Target: putative Se/S carrier protein-like domain-containing protein from a Clostridiales bacterium, possibly a single domain of it: MYKDISLFMPRRKVMEYVVAAFRSRASVVAFYEYLRNRRVNAEIVNTPKEAGVGCGLSVKFSPRIFVYVKNAVFSSGIKNFAGFFLVKTVAGRRFVKSI

Starting antibody Fv, with heavy chain (HC) and light chain (LC) each numbered sequentially: VH: QVQLVQSGAEVKKPGSSVKVSCKASGGSIRNLAISWVRQAPGQGLEWMGWILPILDLTNYAQKFQGRVIITADESSNTAYMELNSLKSEDTAVYYCAKLNVLVDKRPGPGPVYALDIWGQGTMVTVSS VL: DIVLTQTPLSLPVSLGDQASISCRSSQSLDDGYGGIYLHWYLQKPGQSPKLLIYKTSNRASGVPDRFSGSGSGTDFTLKISRVEAEDLGVYFCSQVDMNPRTTFGAGTKLELK

This is the structural model for those sequences.
């Protein structure tokens, strides 16, 4: 008897994103607005607890534009930057790595 | 100052593969975004794809999806482009180039992607 | 994908002439389109392309002021006020989007009459 296809195709959707963490909520909002004004896809999210830095909020964006966003932190002049973190979700488990 | 130096010219038969190297100096390949662009004789420039080693990411042009493999080796500070199932139409000069983000010093539209530093090119000839 | 259309494809000149090269994009490229801007490259005979103008009008390091870029929206122009022998070669317009994917115009060959 053929089993449910979902059991043979594991839900190993690897969800990856990068967050830019800041030490103040004002900086997070300012950086989000900086990116939004340039039509860069980004959103404000809770900082992953594993990061251990920042104000609890971060700016989330696609890893594909990492080089752009990294340089945008410098060019925006926004203060209190605390780091970039790669976030992966594999089979419902979250892994966080400082970049 | 980052520099990109590519492997030498190659002559290949149809159906074979080629792997072109692009060695970085003046910076770690891990921290670079490297694009590959080709130019058939007398023709324009054609983007093939890029790699961002620090995040283990690649992106390929639709035309080359399934035939191109772009990799990087941090220990040798070298990026590679492998093109499989070669045809005579693949005869071209293959370039690696650094994908960078350029900014103005003055207030303005902000950062922008550009290919700023190019390797010297590698001629690949596919002939029977 | 963003298509770039260059005109002319061949531009015969005499040394000392002004030269003007046009690039038209299939989509607006001003700062309101996801941070996508138009760039110009020069490929001299036997050489790799070199960045000439970035973000429409900014000269790259070492580029003489006889080169100027202008334009907005979908229409962009590269001008050379007085062509010198070292300016001969093929000029490409180019853009990198936020994917990022790169496209090039077909090129304009600047050559002696």
């Amino acid at each position: 008897m053929y089993k449910d296809i979902s059991l043979f195709m594991p839900r190993r959707k690897v969800m990856e994103y990068v967050v830019a963490a800041f030490r103040s909520r004002a900086s997070v909002v300012a950086f989000y607005e900086y990116l939004r004004n340039r039509r860069v896809n980004a959103e404000i999210v809770n900082t992953p607890k594993e990061a251990g830095v920042g104000c609890g909020l971060s700016v989330k964006f696609s890893p594909r534009i990492f080089v752009y966003v990294k340089n945008a932190v410098f060019s925006s002049g926004i203060k209190n930057f605390a780091g970039f973190f790669l976030v992966k979700t594999v089979a419902g488990r979250r892994f966080v790595k400082s970049i | 100052q980052v520099q990109l130096v590519q492997s030498g010219a190659e002559v290949k038969k149809p159906g074979s593969s080629v792997k072109v190297s692009c060695k970085a100096s003046g910076g770690s390949i891990r921290n670079l975004a490297i694009s590959w662009v080709r130019q058939a004789p007398g023709q324009g420039l054609e983007w093939m794809g890029w790699i961002l080693p620090i995040l283990d990411l690649t992106n390929y042009a639709q035309k080359f999806q399934g035939r191109v493999i772009i990799t990087a080796d941090e220990s040798s500070n070298t990026a590679y482009m492998e093109l499989n199932s070669l045809k005579s139409e693949d005869t071209a000069v293959y370039y690696c180039a650094k994908l960078n983000v350029l900014v103005d010093k003055r207030p303005g539209p902000g950062p922008v992607y550009a290919l700023d530093i190019w390797g010297q090119g590698t001629m690949v000839t596919v002939s029977s | 994908d963003i298509v770039l259309t260059q005109t002319p494809l061949s531009l015969p000149v005499s040394l000392g002439d002004q030269a003007s090269i046009s690039c038209r994009s299939s989509q607006s490229l001003d700062d309101g389109y996801g941070g996508i801007y138009l760039h110009w490259y020069l490929q001299k005979p036997g050489q790799s392309p070199k960045l000439l103008i970035y973000k429409t009008s900014n000269r790259a390091s070492g580029v003489p002021d006889r080169f100027s870029g202008s334009g907005s929206g979908t229409d962009f122009t590269l001008k050379i006020s007085r062509v010198e022998a070292e300016d001969l070669g093929v000029y490409f317009c180019s853009q990198v989007d936020m994917n990022p994917r790169t496209t090039f115009g077909a090129g304009t060959k600047l050559e002696l009459k």

All structures and outcomes described here were predicted by a structural model and, however plausible, have not been verified by measurement.

## Trial 1: HC L52Y, LC N99I

Together, HC L52Y and LC N99I were predicted to weaken binding greatly. In the starting design, the first baseline, L52 in CDR-H2 lay against target F66 and V67, while N99 in CDR-L3 hydrogen-bonded to target R64. The variant could not be placed reliably. Tyrosine may have crowded the hydrophobic patch, and isoleucine lacks asparagine's hydrogen-bonding amide, so either could have been responsible.

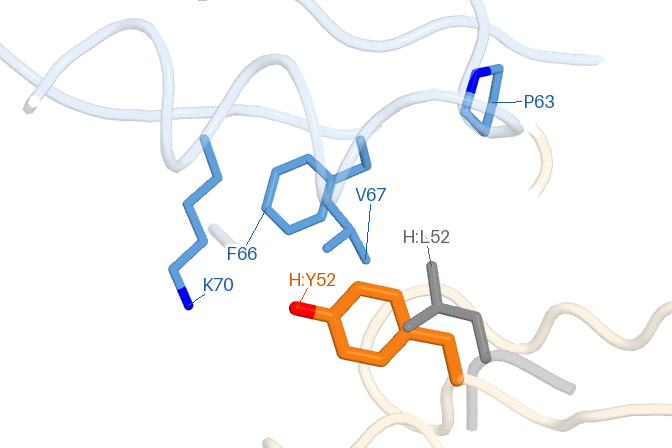
HC L52Y near target P63, F66, V67 and K70, with the old side chain in gray, the new one in orange and target residues in blue. Only one of the repeated predictions is pictured each time, with dashes for its possible hydrogen bonds; some don't hold up in repeat predictions, and the text doesn't count them.

## Trial 2: HC I54R

HC I54R was expected to give a far weaker binder. The CDR-H2 isoleucine had rested on target F66 and I99, and with arginine the model found no convincing arrangement of the complex. A long, charged side chain was probably a poor match for these nonpolar partners.

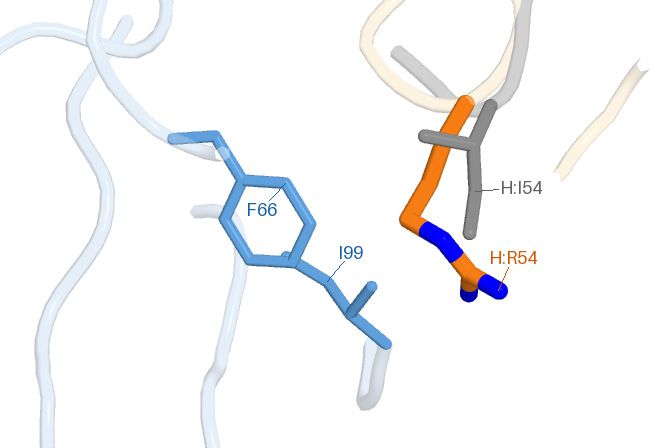
HC I54R beside target F66 and I99, with the variant overlaid on the earlier pose.

## Trial 3: HC Y113F

HC Y113F was predicted to stabilize the complex and became the baseline. This CDR-H3 position met target Y68 both before and after, suggesting that the ring was useful and the hydroxyl, perhaps costly to shield from water, was not. Elsewhere, HC P111 lost its packing with target A72, and LC M98 with target V40 and I65, so the contacts alone did not explain the gain.

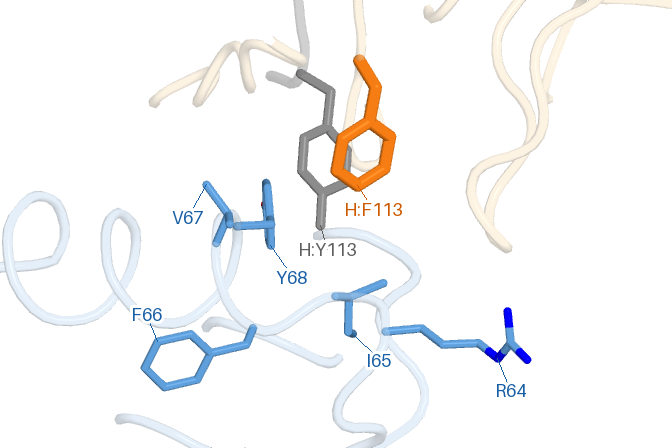
HC Y113F with target residues R64 through Y68.

## Trial 4: HC P107Y, LC P100S

A large loss of predicted binding followed HC P107Y with LC P100S. P107 in CDR-H3 had grazed target N37 and R38, and P100 in CDR-L3 had grazed target R64. The antibody adopted a different pose, with the serine against R64 and the tyrosine lacking a consistent partner. Removing two prolines may have loosened the loops, though their effects could not be separated.

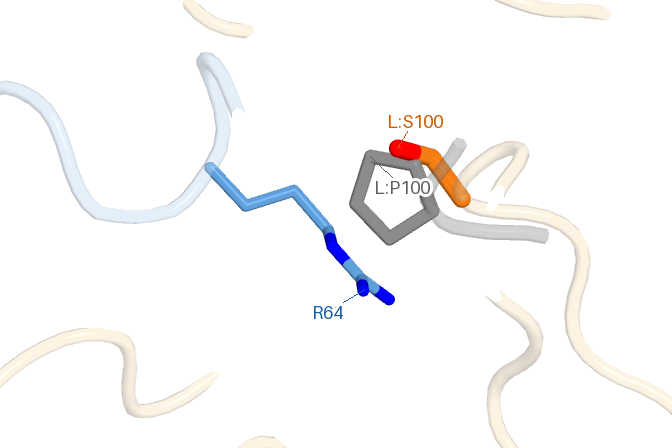
LC P100S near target R64, with the old binder overlaid on the new pose.

## Trial 5: HC N59L, HC V101G

The pair HC N59L and HC V101G was predicted to destabilize the complex severely. V101 in CDR-H3 had nestled against V67, Y68 and N71 on a target helix, whereas glycine only brushed Y68 in an altered pose. Position 59 in CDR-H2 lost its light contact with target R64. Losing valine's branched side chain was a plausible cause, but it was not tested alone.

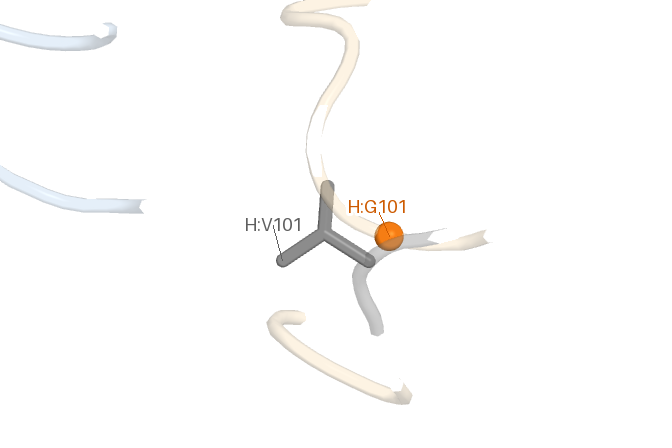
HC V101G, with the old binder overlaid on the new pose and no target residue near enough to draw.

## Trial 6: HC F113L

With HC F113L, the antibody was expected to be a weaker binder, and phenylalanine stayed. Leucine still packed against target Y68, so the partner had not changed. Taken with trial 3, this suggested that a flat, nonpolar ring suited Y68 better than either a smaller aliphatic group or a ring carrying a hydroxyl.

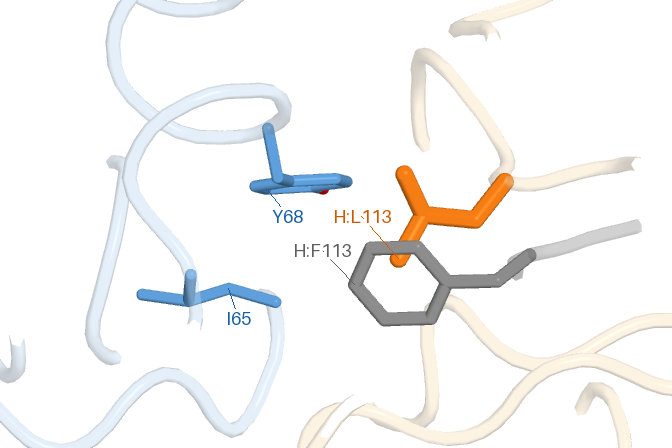
HC F113L beside target I65 and Y68.

## Trial 7: HC L57A, LC Y33V

HC L57A combined with LC Y33V was predicted to weaken binding sharply. L57 in CDR-H2 had covered target P63 and R64, and Y33 in CDR-L1 had leaned on target R39. Neither shorter replacement kept a lasting contact. Both substitutions gave up packing against target loops, and either loss might have mattered.

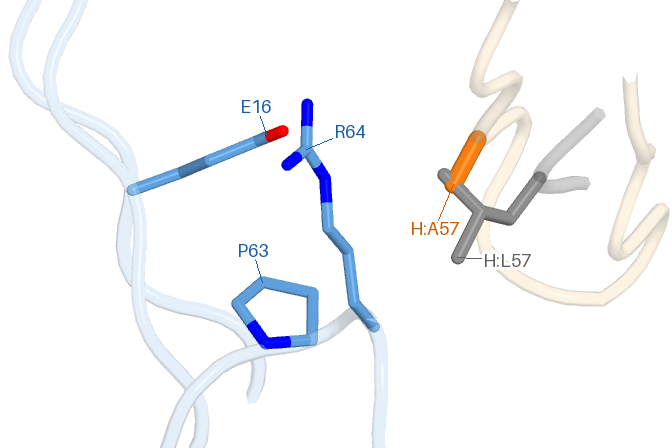
HC L57A near target E16, P63 and R64.

## Trial 8: LC P100Q

On its own, LC P100Q was predicted to destabilize the complex. Proline had touched target R64 only lightly, and glutamine made similarly faint contact with R64 and I65. Since no contact disappeared, the cost may have come from losing proline's constraint on the CDR-L3 backbone.

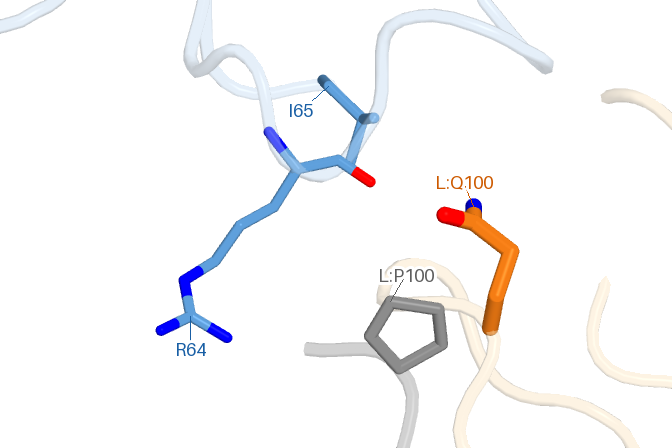
LC P100Q next to target R64 and I65.

## Trial 9: HC V101F, LC P100K

Introducing HC V101F and LC P100K was expected to produce a much weaker binder. No dependable pose emerged. Phenylalanine may have been too large for valine's place among target V67, Y68 and N71. Lysine, meanwhile, replaced the proline and could have brought a positive charge near target R64, so the cause remained ambiguous.

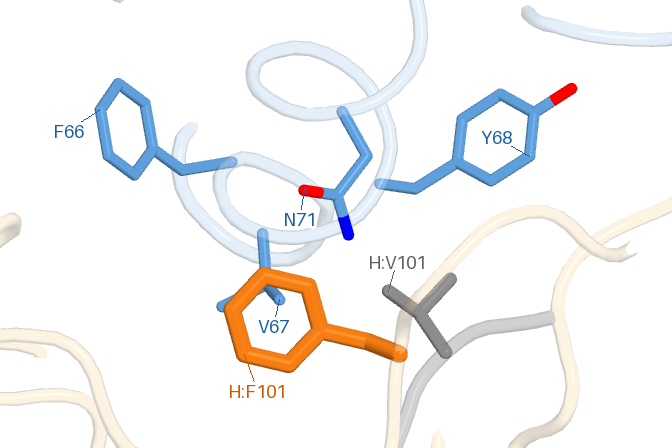
HC V101F among target F66, V67, Y68 and N71, with the variant overlaid on the earlier pose.

## Trial 10: HC S28I, L102R, P109E, A114Y

The HC substitutions S28I, L102R, P109E and A114Y were jointly predicted to strengthen binding, and all entered the baseline. Positions 28 in CDR-H1 and 114 in CDR-H3 had no persistent target contact before or after. Also in CDR-H3, R102 gained a glancing contact with target Y68, and position 109 went from skimming target R38 and R39 to skimming N37 and R38.

The unchanged HC V103 now packed against target A72 and S75, hinting that CDR-H3 had settled differently along the helix. Glutamate may also have suited the nearby target arginines, although no salt bridge was identified and no single substitution could be credited.

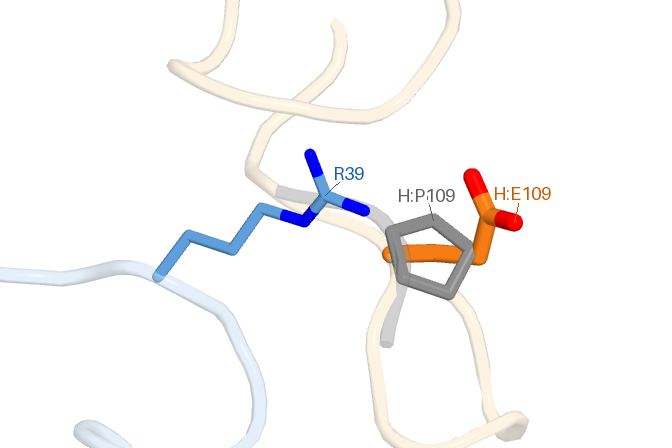
HC P109E near target R39.

## Trial 11: HC A33V, LC Y33K

HC A33V together with LC Y33K was expected to make a stronger binder, and both were carried forward. Valine in CDR-H1 just reached target V67, as alanine had, while lysine gave up the tyrosine's packing on target R39. The new contacts appeared elsewhere: HC W50 and LC P100 pressed against target R64, and the HC V101 backbone hydrogen-bonded to target N71.

The pair may have let the antibody seat more snugly. The LC tyrosine's contact was dispensable here, which made HC L57A the likelier, though unproven, cause of the loss in trial 7.

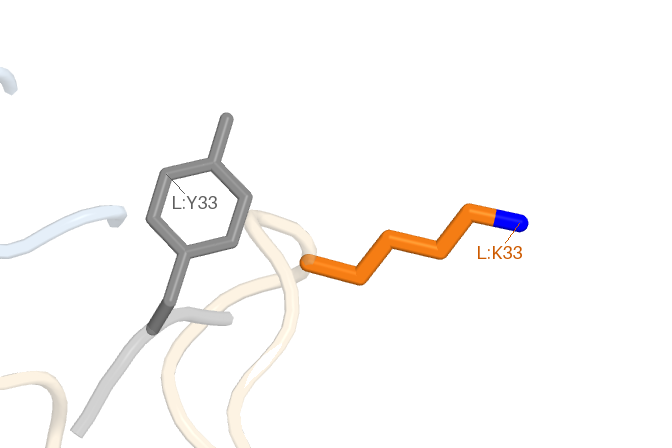
LC Y33K, with the old binder overlaid on the new pose and no target residue within drawing range.

## Trial 12: HC P111I, LC D31T, G34E, N99A

Combining HC P111I with LC D31T, G34E and N99A was predicted to destabilize the complex greatly. P111 in CDR-H3 had fitted against target V40 and Y68, D31 and G34 in CDR-L1 had skirted target R39, and N99 had hydrogen-bonded to target R64. The variant's placement was uncertain. Altered loop shapes or the missing amide could each have contributed.

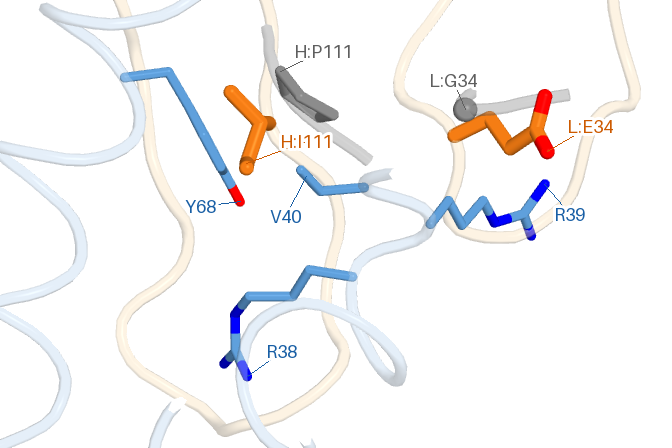
HC P111I and LC G34E near target R38, R39, V40 and Y68, with the variant overlaid on the earlier pose.

## Trial 13: LC P100G

Binding was predicted to weaken substantially with LC P100G. Glycine lost proline's packing on target R64, and the pose shifted. HC I54 left target F66 and I99, and HC V101 traded packing on target V67 for N71. New hydrogen bonds from the HC E109 backbone to target Y34 and R38 did not compensate. As with glutamine, the result suggested that proline's rigid ring helped position the antibody.

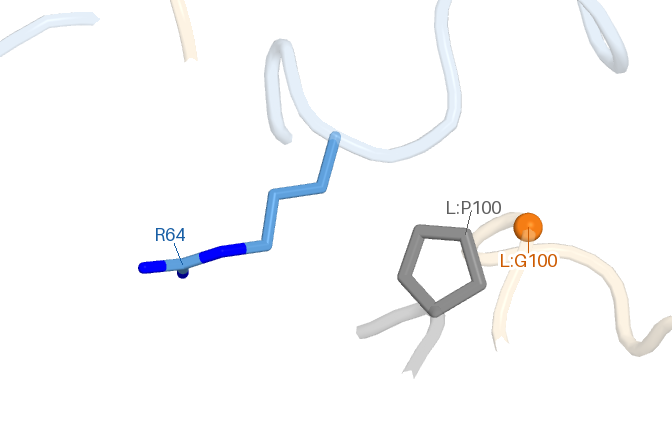
LC P100G beside target R64.

## Trial 14: HC R106N

HC R106N was predicted to leave binding essentially unchanged, and the baseline kept arginine. Both side chains made only marginal contact with target R38. Removing a positive charge near that arginine might have seemed helpful, but this CDR-H3 position was probably too peripheral for it to matter.

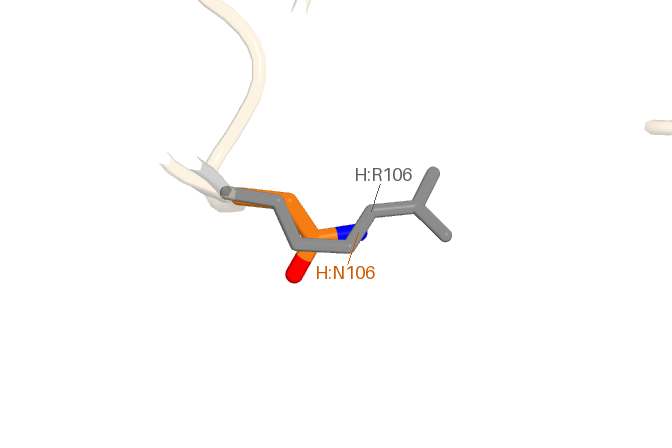
HC R106N, with no target residue close enough to show.

## Trial 15: HC L57Y, P107T, P111I, LC G34E

The variant carrying HC L57Y, P107T and P111I plus LC G34E was expected to be a far weaker binder. It could not be positioned with confidence. The substitutions replaced the leucine on target P63 and R64, the prolines by target N37 and R38 and by V40 and Y68, and the glycine near target R39. HC P111I and LC G34E had also appeared in trial 12, casting suspicion on them without isolating either.

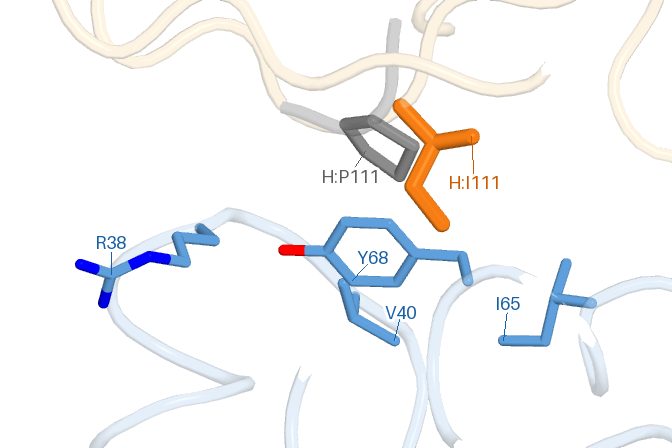
HC P111I near target R38, V40, I65 and Y68.

## Trial 16: HC P111G, LC G35A

HC P111G alongside LC G35A was predicted to weaken binding. Proline's packing on target V40 and Y68 gave way to faint glycine contacts with R38 and Y68, although HC V103 gained packing on target Y34. Position 35 in CDR-L1 stayed at the fringe of target R39. The lost proline ring seemed the likelier cause, since its contacts changed more.

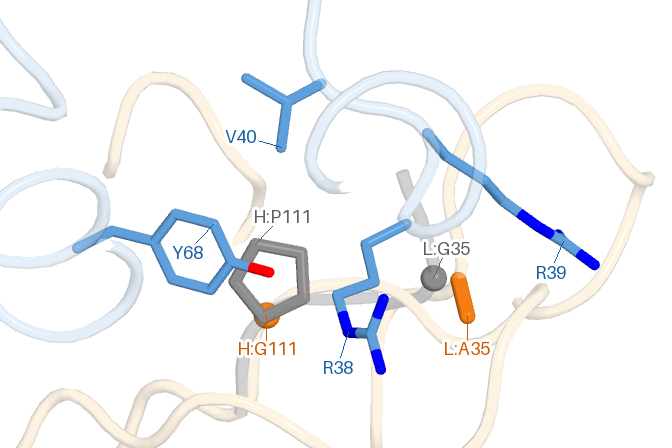
HC P111G and LC G35A with target R38, R39, V40 and Y68.

## Trial 17: HC N31S

The complex was predicted to be about equally stable with HC N31S, which was not adopted. Asparagine in CDR-H1 had brushed target V67 and K70, and serine brushed only V67. The slight contact with K70 apparently contributed little.

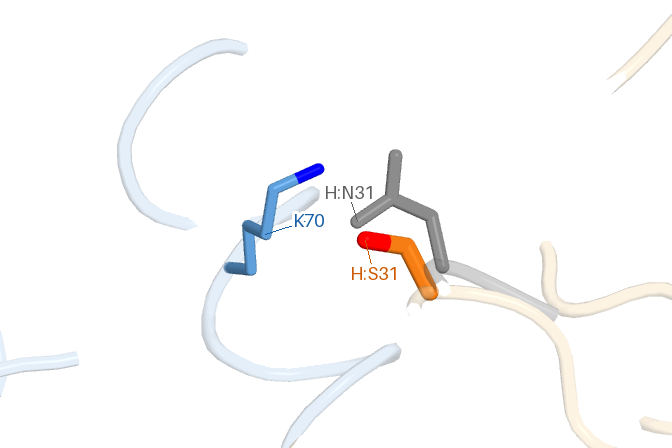
HC N31S near target K70.

## Trial 18: HC L52P, LC D30S

HC L52P with LC D30S was predicted to destabilize the complex markedly. Proline lost leucine's hold on target F66 and V67, and serine in CDR-L1 lost a light contact with target R39. HC L55 also lost packing on target P63, as did HC L57 and LC P100 on target R64.

New packing of HC V33 and P53 on target V67, and a hydrogen bond from HC N59 to R64, did not offset this. Proline may have distorted CDR-H2, though the LC substitution could have contributed.

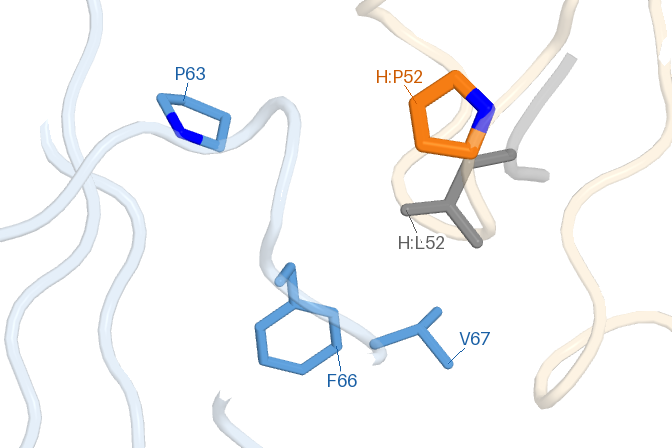
HC L52P near target P63, F66 and V67.

## Final design

The best design was the baseline reached in trial 11, carrying HC S28I, A33V, L102R, P109E, Y113F and A114Y, and LC Y33K. It had a confidently modelled interface and was expected to be a much stronger binder than the start.

Final sequence: VH: QVQLVQSGAEVKKPGSSVKVSCKASGGIIRNLVISWVRQAPGQGLEWMGWILPILDLTNYAQKFQGRVIITADESSNTAYMELNSLKSEDTAVYYCAKLNVRVDKRPGEGPVFYLDIWGQGTMVTVSS VL: DIVLTQTPLSLPVSLGDQASISCRSSQSLDDGKGGIYLHWYLQKPGQSPKLLIYKTSNRASGVPDRFSGSGSGTDFTLKISRVEAEDLGVYFCSQVDMNPRTTFGAGTKLELK

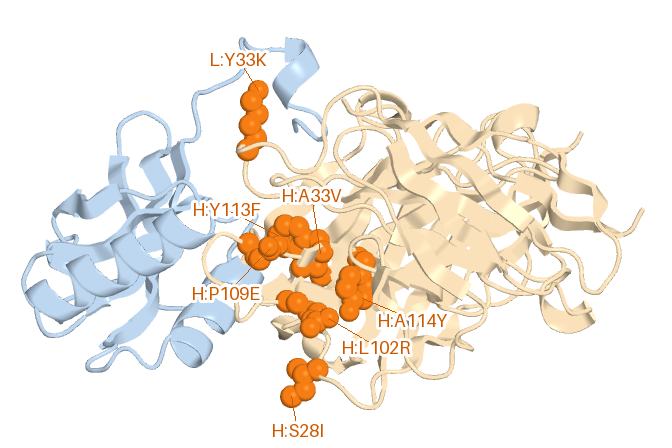
The final complex, with the target in pale blue, the binder in pale orange and side chains that differ from the start as orange spheres.

## What this target wants

The predictions favored nonpolar side chains over target P63, F66, V67 and I99, supplied by HC L52, I54, L55 and L57 in CDR-H2. Arginine at HC 54 was strongly disfavored, and every variant that replaced L52 or L57 fared poorly, though always with other substitutions present. Target R64 was held by packing from HC W50, HC L57 and LC P100, plus a hydrogen bond from LC N99. Proline at LC 100 was preferred to both glutamine and glycine.

Around target Y68, the predictions favored phenylalanine at HC 113 over tyrosine or leucine. The compact HC V101, V103 and P111 completed that surface, with V103 extending to target N71, A72 and S75, and P111 to V40. Changing the size of V101 or replacing P111 looked unfavorable, although neither was tested alone.

Target N37, R38 and R39 were engaged through the backbone of HC D104, K105 and G108, and target N71 through that of HC V101, suggesting that CDR-H3 shape mattered as well as its side chains. HC 31 and 106 tolerated the polar replacements tried. Overall, the predictions favored preserving the hydrophobic contacts, the prolines at HC 111 and LC 100 and the amide at LC 99, while keeping charge away from the patch around target F66.